Reshaping a nanobody against a Burkholderia acyl carrier protein

The starting design was a 125-residue nanobody, modelled lying along an exposed strand of its target, an acyl carrier protein from Burkholderia.

Target sequence: MADSSSTRLDALDIDAVVRRLQQHSGDIVFEQRVSIPEADVLCCRYKGERFNVKFDLDYGVFVDRVGELSDEDIAEIVGWLTAV

Starting nanobody: EVQLLESGGGLVQPGGSLRLSCAASGRTSSINSMGWFRQAPGKGREFVATIGLSSGSTYYGDSVKGRFTISRDNSKNTAYLQMNSLRAEDTAVYYCAADESDTYFDPLNIERYYWGQGTQVTVSS

Structure prediction before any mutation:
Amino acid sequence: MADSSSTRLDALDIDAVVRRLQQHSGDIVFEQRVSIPEADVLCCRYKGERFNVKFDLDYGVFVDRVGELSDEDIAEIVGWLTAV
Amino acid sequence: EVQLLESGGGLVQPGGSLRLSCAASGRTSSINSMGWFRQAPGKGREFVATIGLSSGSTYYGDSVKGRFTISRDNSKNTAYLQMNSLRAEDTAVYYCAADESDTYFDPLNIERYYWGQGTQVTVSS
């Protein structure tokens, strides 16, 4: 299910997250939104490495590491997505 | 590696029909479902339909149930999407997709999907 490479963001609204990704377009590349019956997935890159923000009906909202991003990189991304 | 090639897109009037094809080539033994997503201008890529290549089981998005039919011909490694009763809101680029899972496209494994280049469907009077 969720593995050690995932970070949970349960309070976030998908439209708010899209706006925040766009606000950080100098750092984060927002590539695609994919809607699947059980989830919406925001496909992104940071420092050339892939990550996703997933909005899953069963597993909640989380950042999913795909490429070679450090824990520090993930913390930066989470900070940007959760800032007020 | 698997390559997916879509065909059959075009311009049709509301109420019309089109049939899309998706031919898979390469290591086709590594896929076990094929399906379709679509992307309208300014929107994300939305699930349309899937078929299990072993099981033949089908699943459809709510907006296309009863109007679209997915089928397969395993001897040609090809999936087909028959689109009937087309509406303006069906206008999109349609992407063929394939996954190793026998059932749904698993959102936990989206990075493993194979994607085609897309074929344009335009429904306009």
């Amino acid at each position: 299910m969720a593995d050690s490479s995932s970070t949970r963001l349960d309070a976030l609204d998908i439209d708010a997250v899209v706006r925040r990704l766009q606000q950080h377009s100098g750092d984060i590349v927002f590539e695609q939104r994919v809607s699947i019956p059980e989830a919406d997935v925001l496909c992104c890159r940071y420092k050339g490495e892939r990550f996703n923000v997933k909005f899953d009906l069963d597993y909640g909202v989380f950042v999913d590491r795909v490429g070679e991003l450090s824990d520090e990189d993930i913390a930066e991304i989470v900070g940007w997505l959760t800032a007020v | 590696e698997v390559q997916l090639l879509e065909s059959g897109g075009g311009l049709v009037q509301p109420g019309g029909s089109l049939r899309l094809s998706c031919a898979a080539s390469g290591r086709t033994s590594s896929i076990n479902s094929m399906g379709w997503f679509r992307q309208a201008p300014g929107k994300g890529r939305e699930f349309v339909a899937t078929i299990g290549l072993s099981s033949g089981s089908t699943y459809y998005g709510d907006s296309v149930k009863g109007r679209f039919t997915i089928s397969r011909d395993n001897s040609k490694n090809t999936a087909y999407l028959q689109m009937n009763s087309l509406r303006a809101e069906d206008t999109a680029v349609y992407y063929c997709a394939a996954d190793e899972s026998d059932t749904y496209f698993d959102p936990l494994n989206i990075e493993r999907y194979y994607w085609g280049q897309g074929t344009q469907v335009t429904v306009s009077s």

Residues are numbered sequentially along each chain, without an antibody numbering scheme. All structures and binding effects here came from computation, not measurement.

The nanobody's framework residues Arg45 and Phe47 formed backbone hydrogen bonds with target Arg33 and Ser35. Its Phe37 lay against target Val34 and Ile36, Gln39 hydrogen-bonded to target Gln32, and Tyr59 in CDR2 rested on target Pro37. The CDR3 loop covered the neighbouring surface, with Pro107 and Ile110 on hydrophobic residues, the backbone of Pro107 and Leu108 bonded to target Lys54, and Glu111 bonded to target Asn52. This design was the first running best.

1. The binder bearing L108F/I110L/E111D was predicted to stick to the target far worse than the running best. These CDR3 substitutions enlarged the residue beside target Lys54, moved the branch of the side chain on target Val34 and Val41, and shortened the acid reaching target Asn52. No reliable pose emerged, so the damage could not be traced to any one.

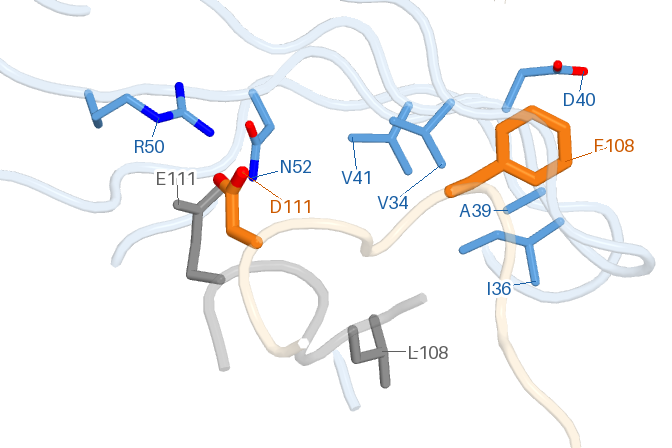
L108F and E111D overlaid on the earlier pose near target Val41, Arg50 and Asn52, with old side chains gray, new ones orange and target residues blue. Each close-up shows one of several predicted models, with close polar atoms joined by dashes; a bond that most other predictions lack is treated as absent in the text.

2. With F105Y/Y113N in place, the binder appeared in the prediction to underperform the running best by a wide margin. Both original CDR3 rings only grazed target Ile36, and both replacements were more polar. The new design had no dependable placement, and such light contacts did not explain the loss.

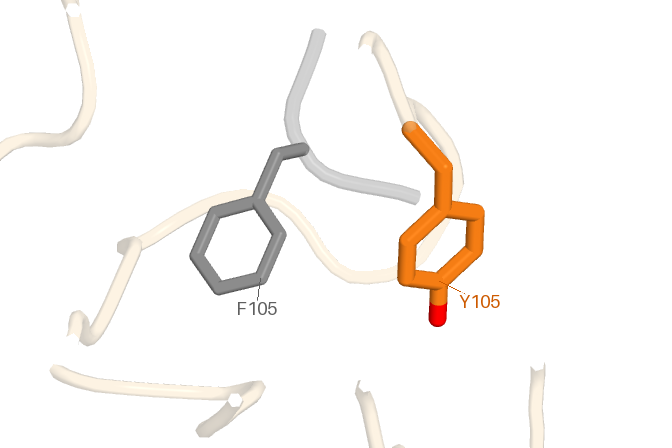
F105Y overlaid on the earlier pose, with no target residue close enough to draw.

3. Y104F/L108Y/I110L appeared strongly detrimental to predicted binding. Binder Tyr104, which had brushed target Glu38, lost its hydroxyl, position 108 gained a ring, and leucine again replaced the isoleucine on target Val34 and Val41. The complex was too uncertain to separate their effects.

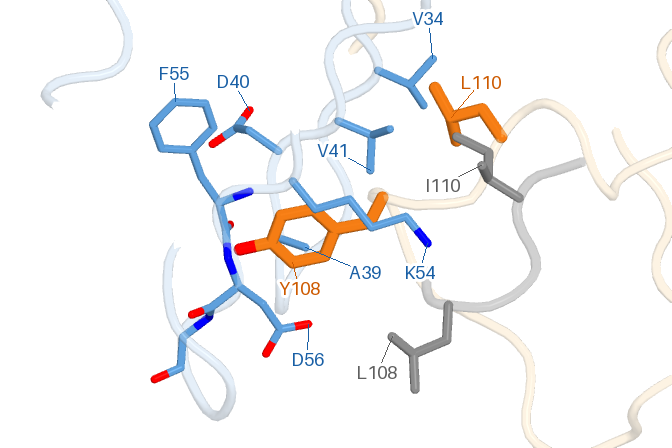
L108Y and I110L overlaid on the earlier pose near target Val34, Val41 and Lys54.

4. Had Y104P/P107V/I110L been adopted, the target was expected to be held more weakly. Binder Pro107 had nestled against target Ile36 and Ala39. Removing one proline and adding another may have changed the loop's preferred shape, but I110L was also present and no trustworthy pose was available.

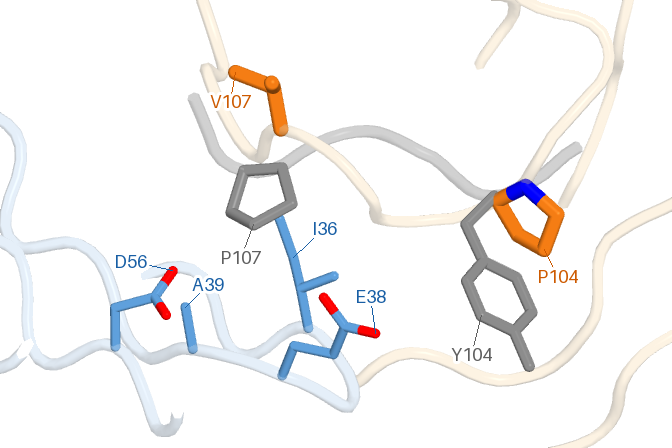
P107V and Y104P overlaid on the earlier pose near target Ile36, Glu38 and Ala39.

5. Upon Y59F/Y113W, the complex was predicted to form much more readily. Binder Phe59 rested on target Pro37 as tyrosine had, while Trp113 packed against target Val34, where Tyr113 had only skimmed Ile36. Binder Trp115 also reached Val34, and Tyr104 settled against target Glu38. Fuller burial of the hydrophobic strand plausibly helped, though neither substitution was tested alone. This design became the running best.

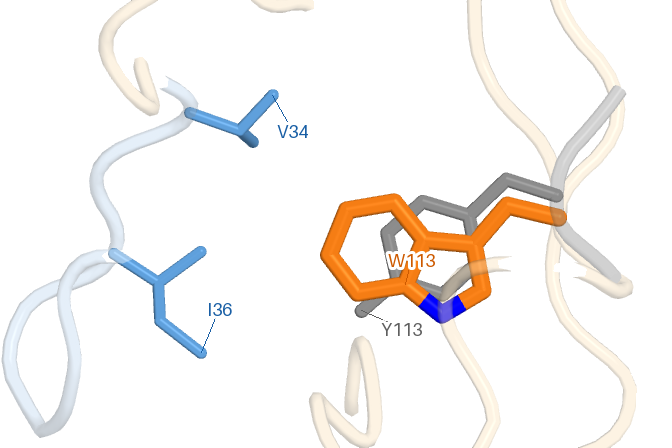
Y113W beside target Val34 and Ile36.

6. The binder bearing I110L/E111D was computed to stick far worse than the running best. Leu110 kept target Val34 and Val41 and added Cys43. Binder Glu111 had by now formed a salt bridge with target Arg50, which Asp111 preserved while losing the bond to Asn52. The binder's Gln39, Tyr104 and Trp115 also lost contacts, suggesting that two chemically mild changes had shifted the wider fit.

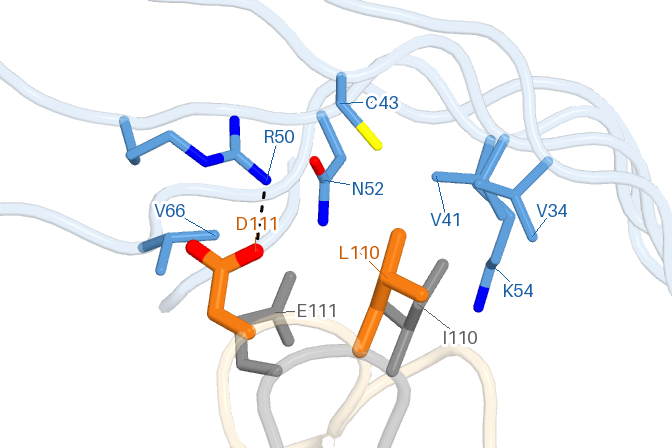
I110L and E111D among target Val34, Val41, Cys43, Arg50 and Asn52.

7. With F59V/Y104N in place, the modelled binder underperformed the running best. Binder Phe59 had covered target Pro37, and Tyr104 had both packed against and hydrogen-bonded to target Glu38. Neither smaller replacement kept a stable contact, and nothing new compensated.

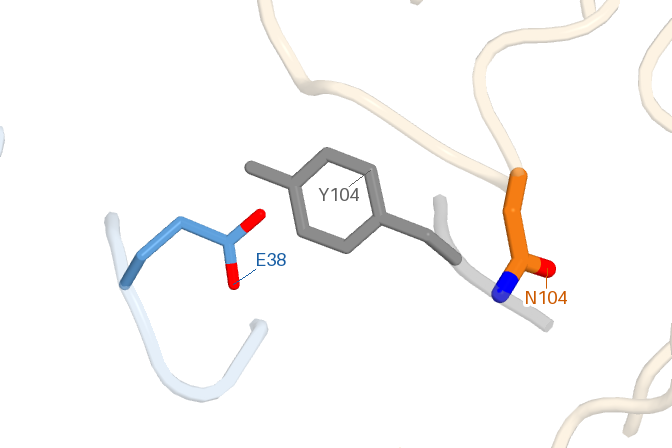
Y104N near target Glu38.

8. F59N/E111F appeared highly detrimental to computed binding. It removed the binder's ring from target Pro37 and put one in place of the acid facing target Arg50 and Asn52. Phenylalanine can supply neither that salt bridge nor that hydrogen bond, a likely cost, although no credible pose confirmed it.

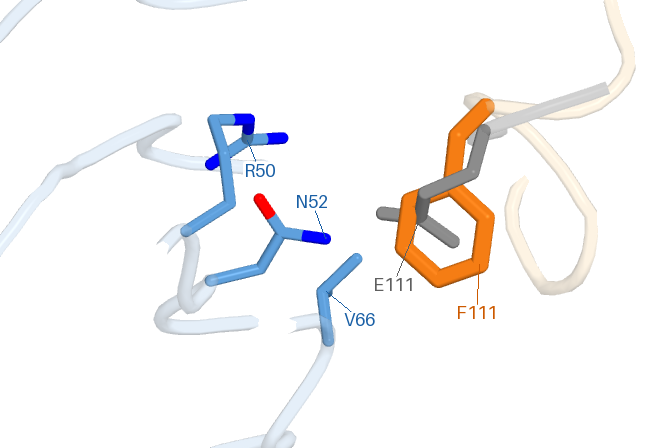
E111F overlaid on the earlier pose near target Arg50, Asn52 and Val66.

9. Had F59N/Y104R/F105K been adopted, the predicted hold on the target would have been far weaker. Two positive charges near target Glu38 might seem attractive, but the binder gave up three aromatic rings, including those on target Pro37 and Glu38. The design found no clear binding position.

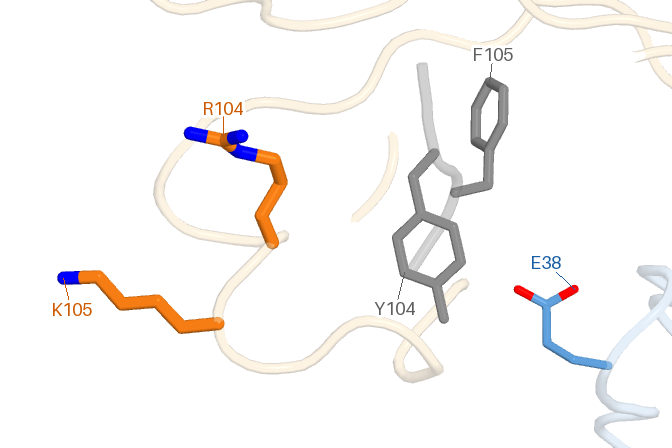
Y104R and F105K overlaid on the earlier pose near target Glu38.

10. Upon L108D/I110D, the modelled complex formed much less readily. In the running best, binder Leu108 touched target Met1 and Ile110 covered target Val34 and Val41. Burying a charge against two valines is usually costly, which made I110D a reasonable suspect, but the pose was unresolved.

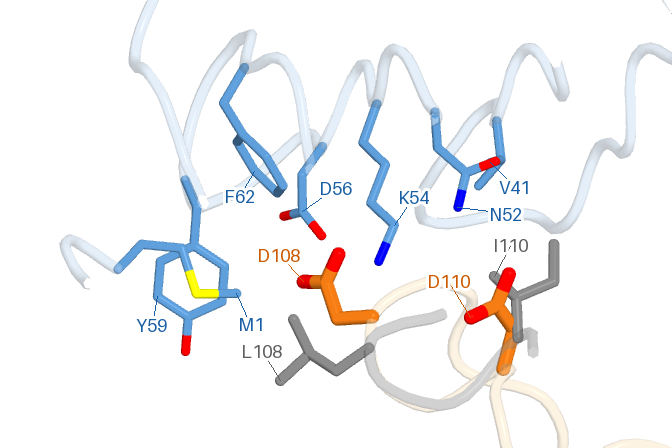
I110D and L108D overlaid on the earlier pose near target Met1, Val41 and Lys54.

11. The binder bearing P107F/L108D was expected to stick far worse than the running best. Aspartate again displaced the leucine on target Met1, while a bulky ring replaced the compact proline against target Ile36 and Ala39. Crowding was possible, though without a reliable pose it remained a guess.

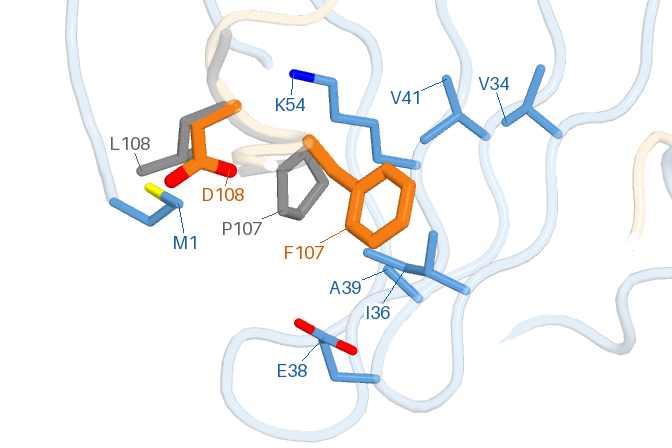
P107F and L108D overlaid on the earlier pose near target Met1, Ile36, Ala39 and Lys54.

12. With L108Y/E111D in place, the binder was predicted to outbind the running best. Tyr108 traded leucine's contact with target Met1 for packing against target Lys54, whose long side chain can support a ring. Asp111 retained all of glutamate's partners: target Arg50, Asn52 and Val66. Each substitution had previously lost in company with I110L, which cast suspicion on that leucine. Both were carried forward in the new running best.

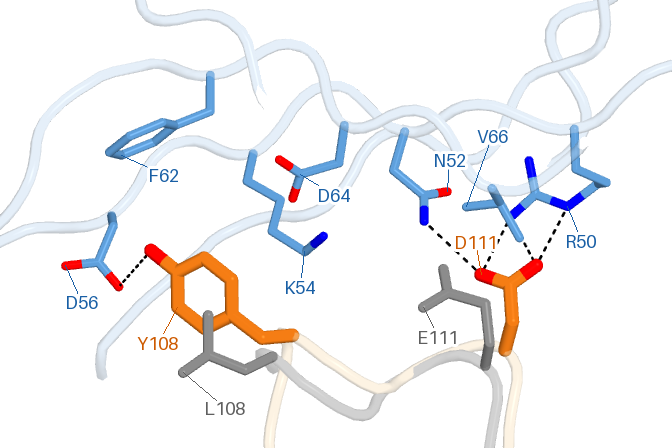
E111D and L108Y near target Arg50, Asn52, Lys54 and Val66.

13. P107E/Y108W/W113L appeared severely detrimental to predicted binding. Binder Glu107 reached target Lys54 but left Ile36 and brought its negative charge close to target Asp56. Trp108 lay on target Phe62 instead of Lys54, and both Leu113 and Trp115 were off target Val34. Repulsion and lost hydrophobic cover may both have contributed.

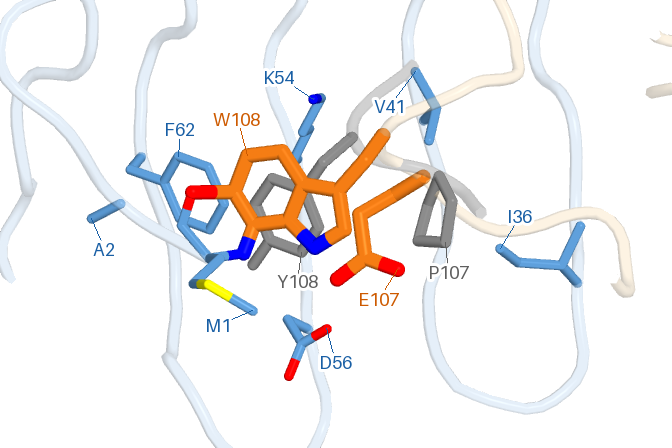
P107E and Y108W near target Ile36, Lys54, Asp56 and Phe62.

14. Had F105R/Y108A been adopted, the target was expected to be held much more weakly. Binder Arg105 made a salt bridge with target Glu38, which phenylalanine had merely brushed. However, Ala108 scarcely reached target Lys54, and Trp113 lost its packing on target Val34. The new charge pair apparently could not repay those losses.

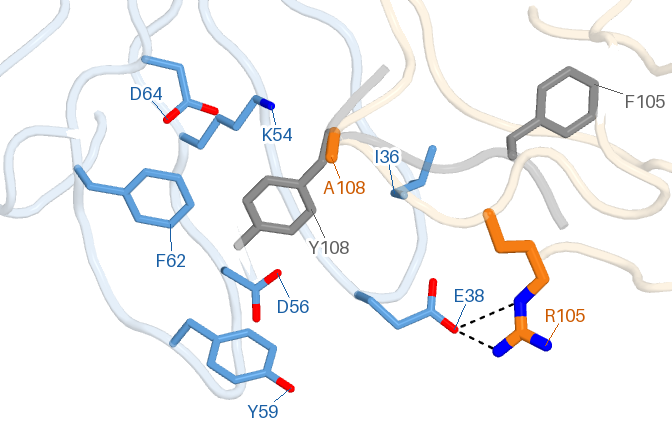
Y108A and F105R near target Ile36, Glu38 and Lys54.

15. Upon F59S/P107V/Y108D, the complex was computed to form more readily. Binder Asp108 replaced ring packing with a salt bridge to target Lys54, and Val107 kept target Ile36 while exchanging Ala39 for Lys54. Ser59 let go of target Pro37, so that contact was dispensable here. Aspartate at 108 had lost earlier alongside I110D or P107F, suggesting that it needed suitable neighbours. All three substitutions passed into the new running best.

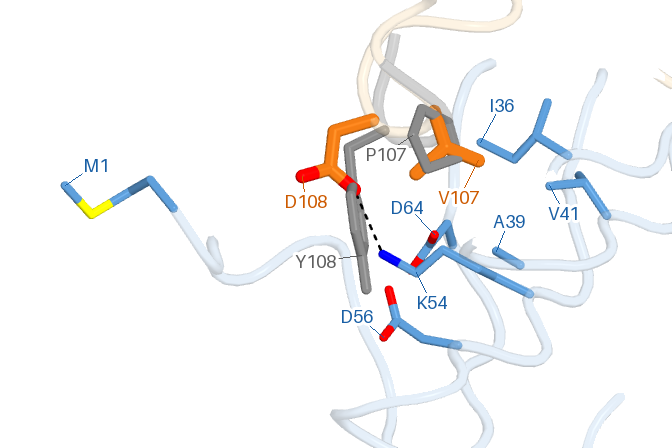
P107V and Y108D near target Ile36, Ala39 and Lys54.

16. The binder bearing S59Y/T103D/D108L was predicted to stick worse than the running best. Tyr59 regained target Pro37, and binder position 103 made no lasting contact with either side chain. Leu108 gave up the salt bridge to target Lys54, while Val107 switched from packing on that lysine to a backbone hydrogen bond. The weakened Lys54 contact seemed the likeliest cause.

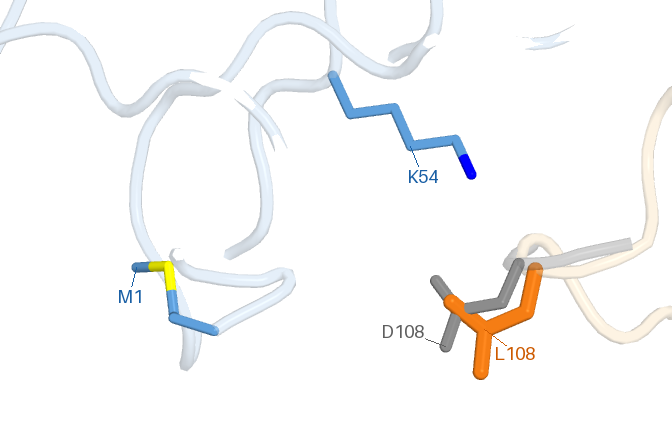
D108L near target Met1 and Lys54.

17. With F105M/D108S in place, the modelled binder fell short of the running best. Met105 lost phenylalanine's faint touch on target Ile36, and the short, neutral Ser108 could not pair with the charge of target Lys54. Binder Val107 again swapped its packing on Lys54 for a backbone bond.

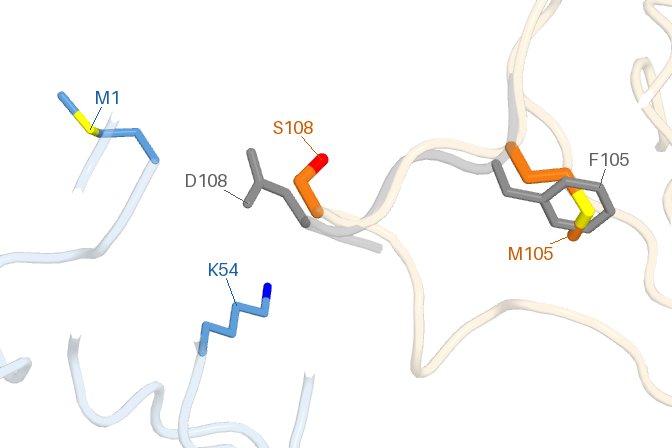
D108S and F105M with target Met1 and Lys54.

18. D111A/W113T appeared very detrimental to computed binding. Alanine removed the binder's carboxylate from target Arg50 and Asn52, and threonine replaced a large ring that by now only skirted target Val34 and Ile36. No convincing pose remained, and either change could have mattered.

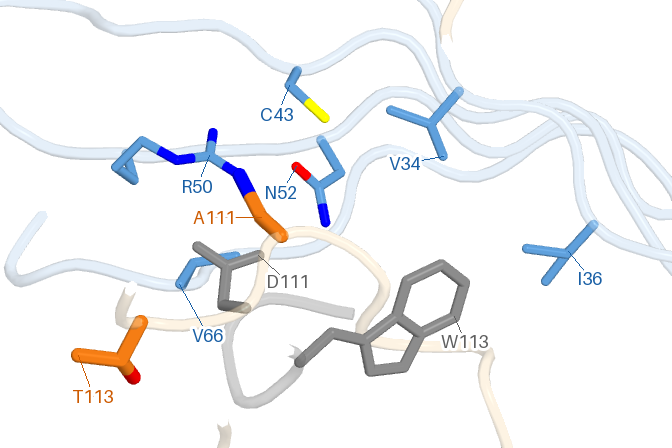
D111A and W113T overlaid on the earlier pose near target Val34, Ile36, Arg50 and Asn52.

19. Had D108S/D111E been adopted, the predicted hold on the target would have been weaker. Binder Glu111 kept aspartate's contacts with target Arg50, Asn52 and Val66, and Val107 gained a backbone bond to target Lys54. Ser108 again forfeited the salt bridge to that lysine, the most visible loss.

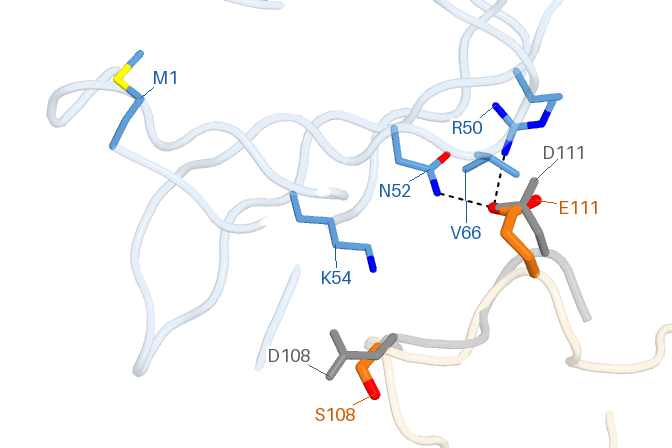
D111E and D108S near target Arg50, Asn52, Lys54 and Val66.

The best design overall was design 15, carrying Y59S/P107V/L108D/E111D/Y113W relative to the start. It was predicted to bind far better than the starting nanobody, with a confidently modelled interface.

Final nanobody: EVQLLESGGGLVQPGGSLRLSCAASGRTSSINSMGWFRQAPGKGREFVATIGLSSGSTSYGDSVKGRFTISRDNSKNTAYLQMNSLRAEDTAVYYCAADESDTYFDVDNIDRWYWGQGTQVTVSS

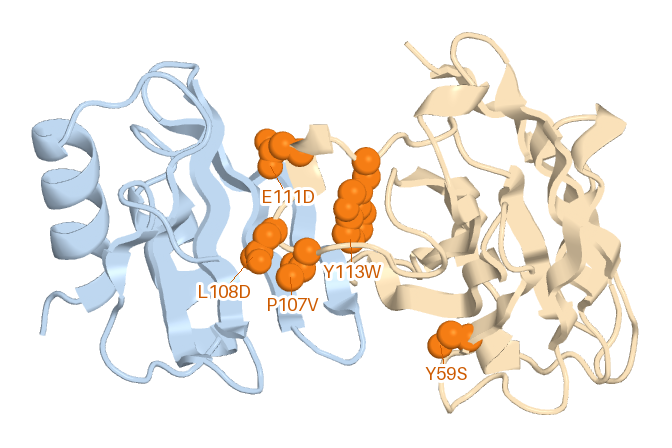
The final complex, with the target pale blue, the binder pale orange and side chains that differ from the start as orange spheres.

The predictions favored a binder that pairs with the target's exposed strand, covers its hydrophobic side chains and meets the nearby positive charges with acids. Framework residues Phe37, Gln39, Arg45 and Phe47, which were never varied, held the target from Gln32 to Pro37. In CDR3, the preferred arrangement was a compact hydrophobic residue at 107 against target Ile36, isoleucine at 110 on target Val34 and Val41, aspartate at 108 facing target Lys54, and an acid at 111 for target Arg50 and Asn52. Tryptophan at 113 accompanied the large gain, while binder position 59 could do without a ring.

The predictions disfavored designs that replaced Ile110, even with leucine, removed the acid at 111, put a bulky or acidic residue at 107, shrank 113, or replaced Tyr104 or Phe105. Once Asp108 was paired with target Lys54, every design that neutralized it also fell behind. Because substitutions always came in groups, these preferences remain inferences from combinations.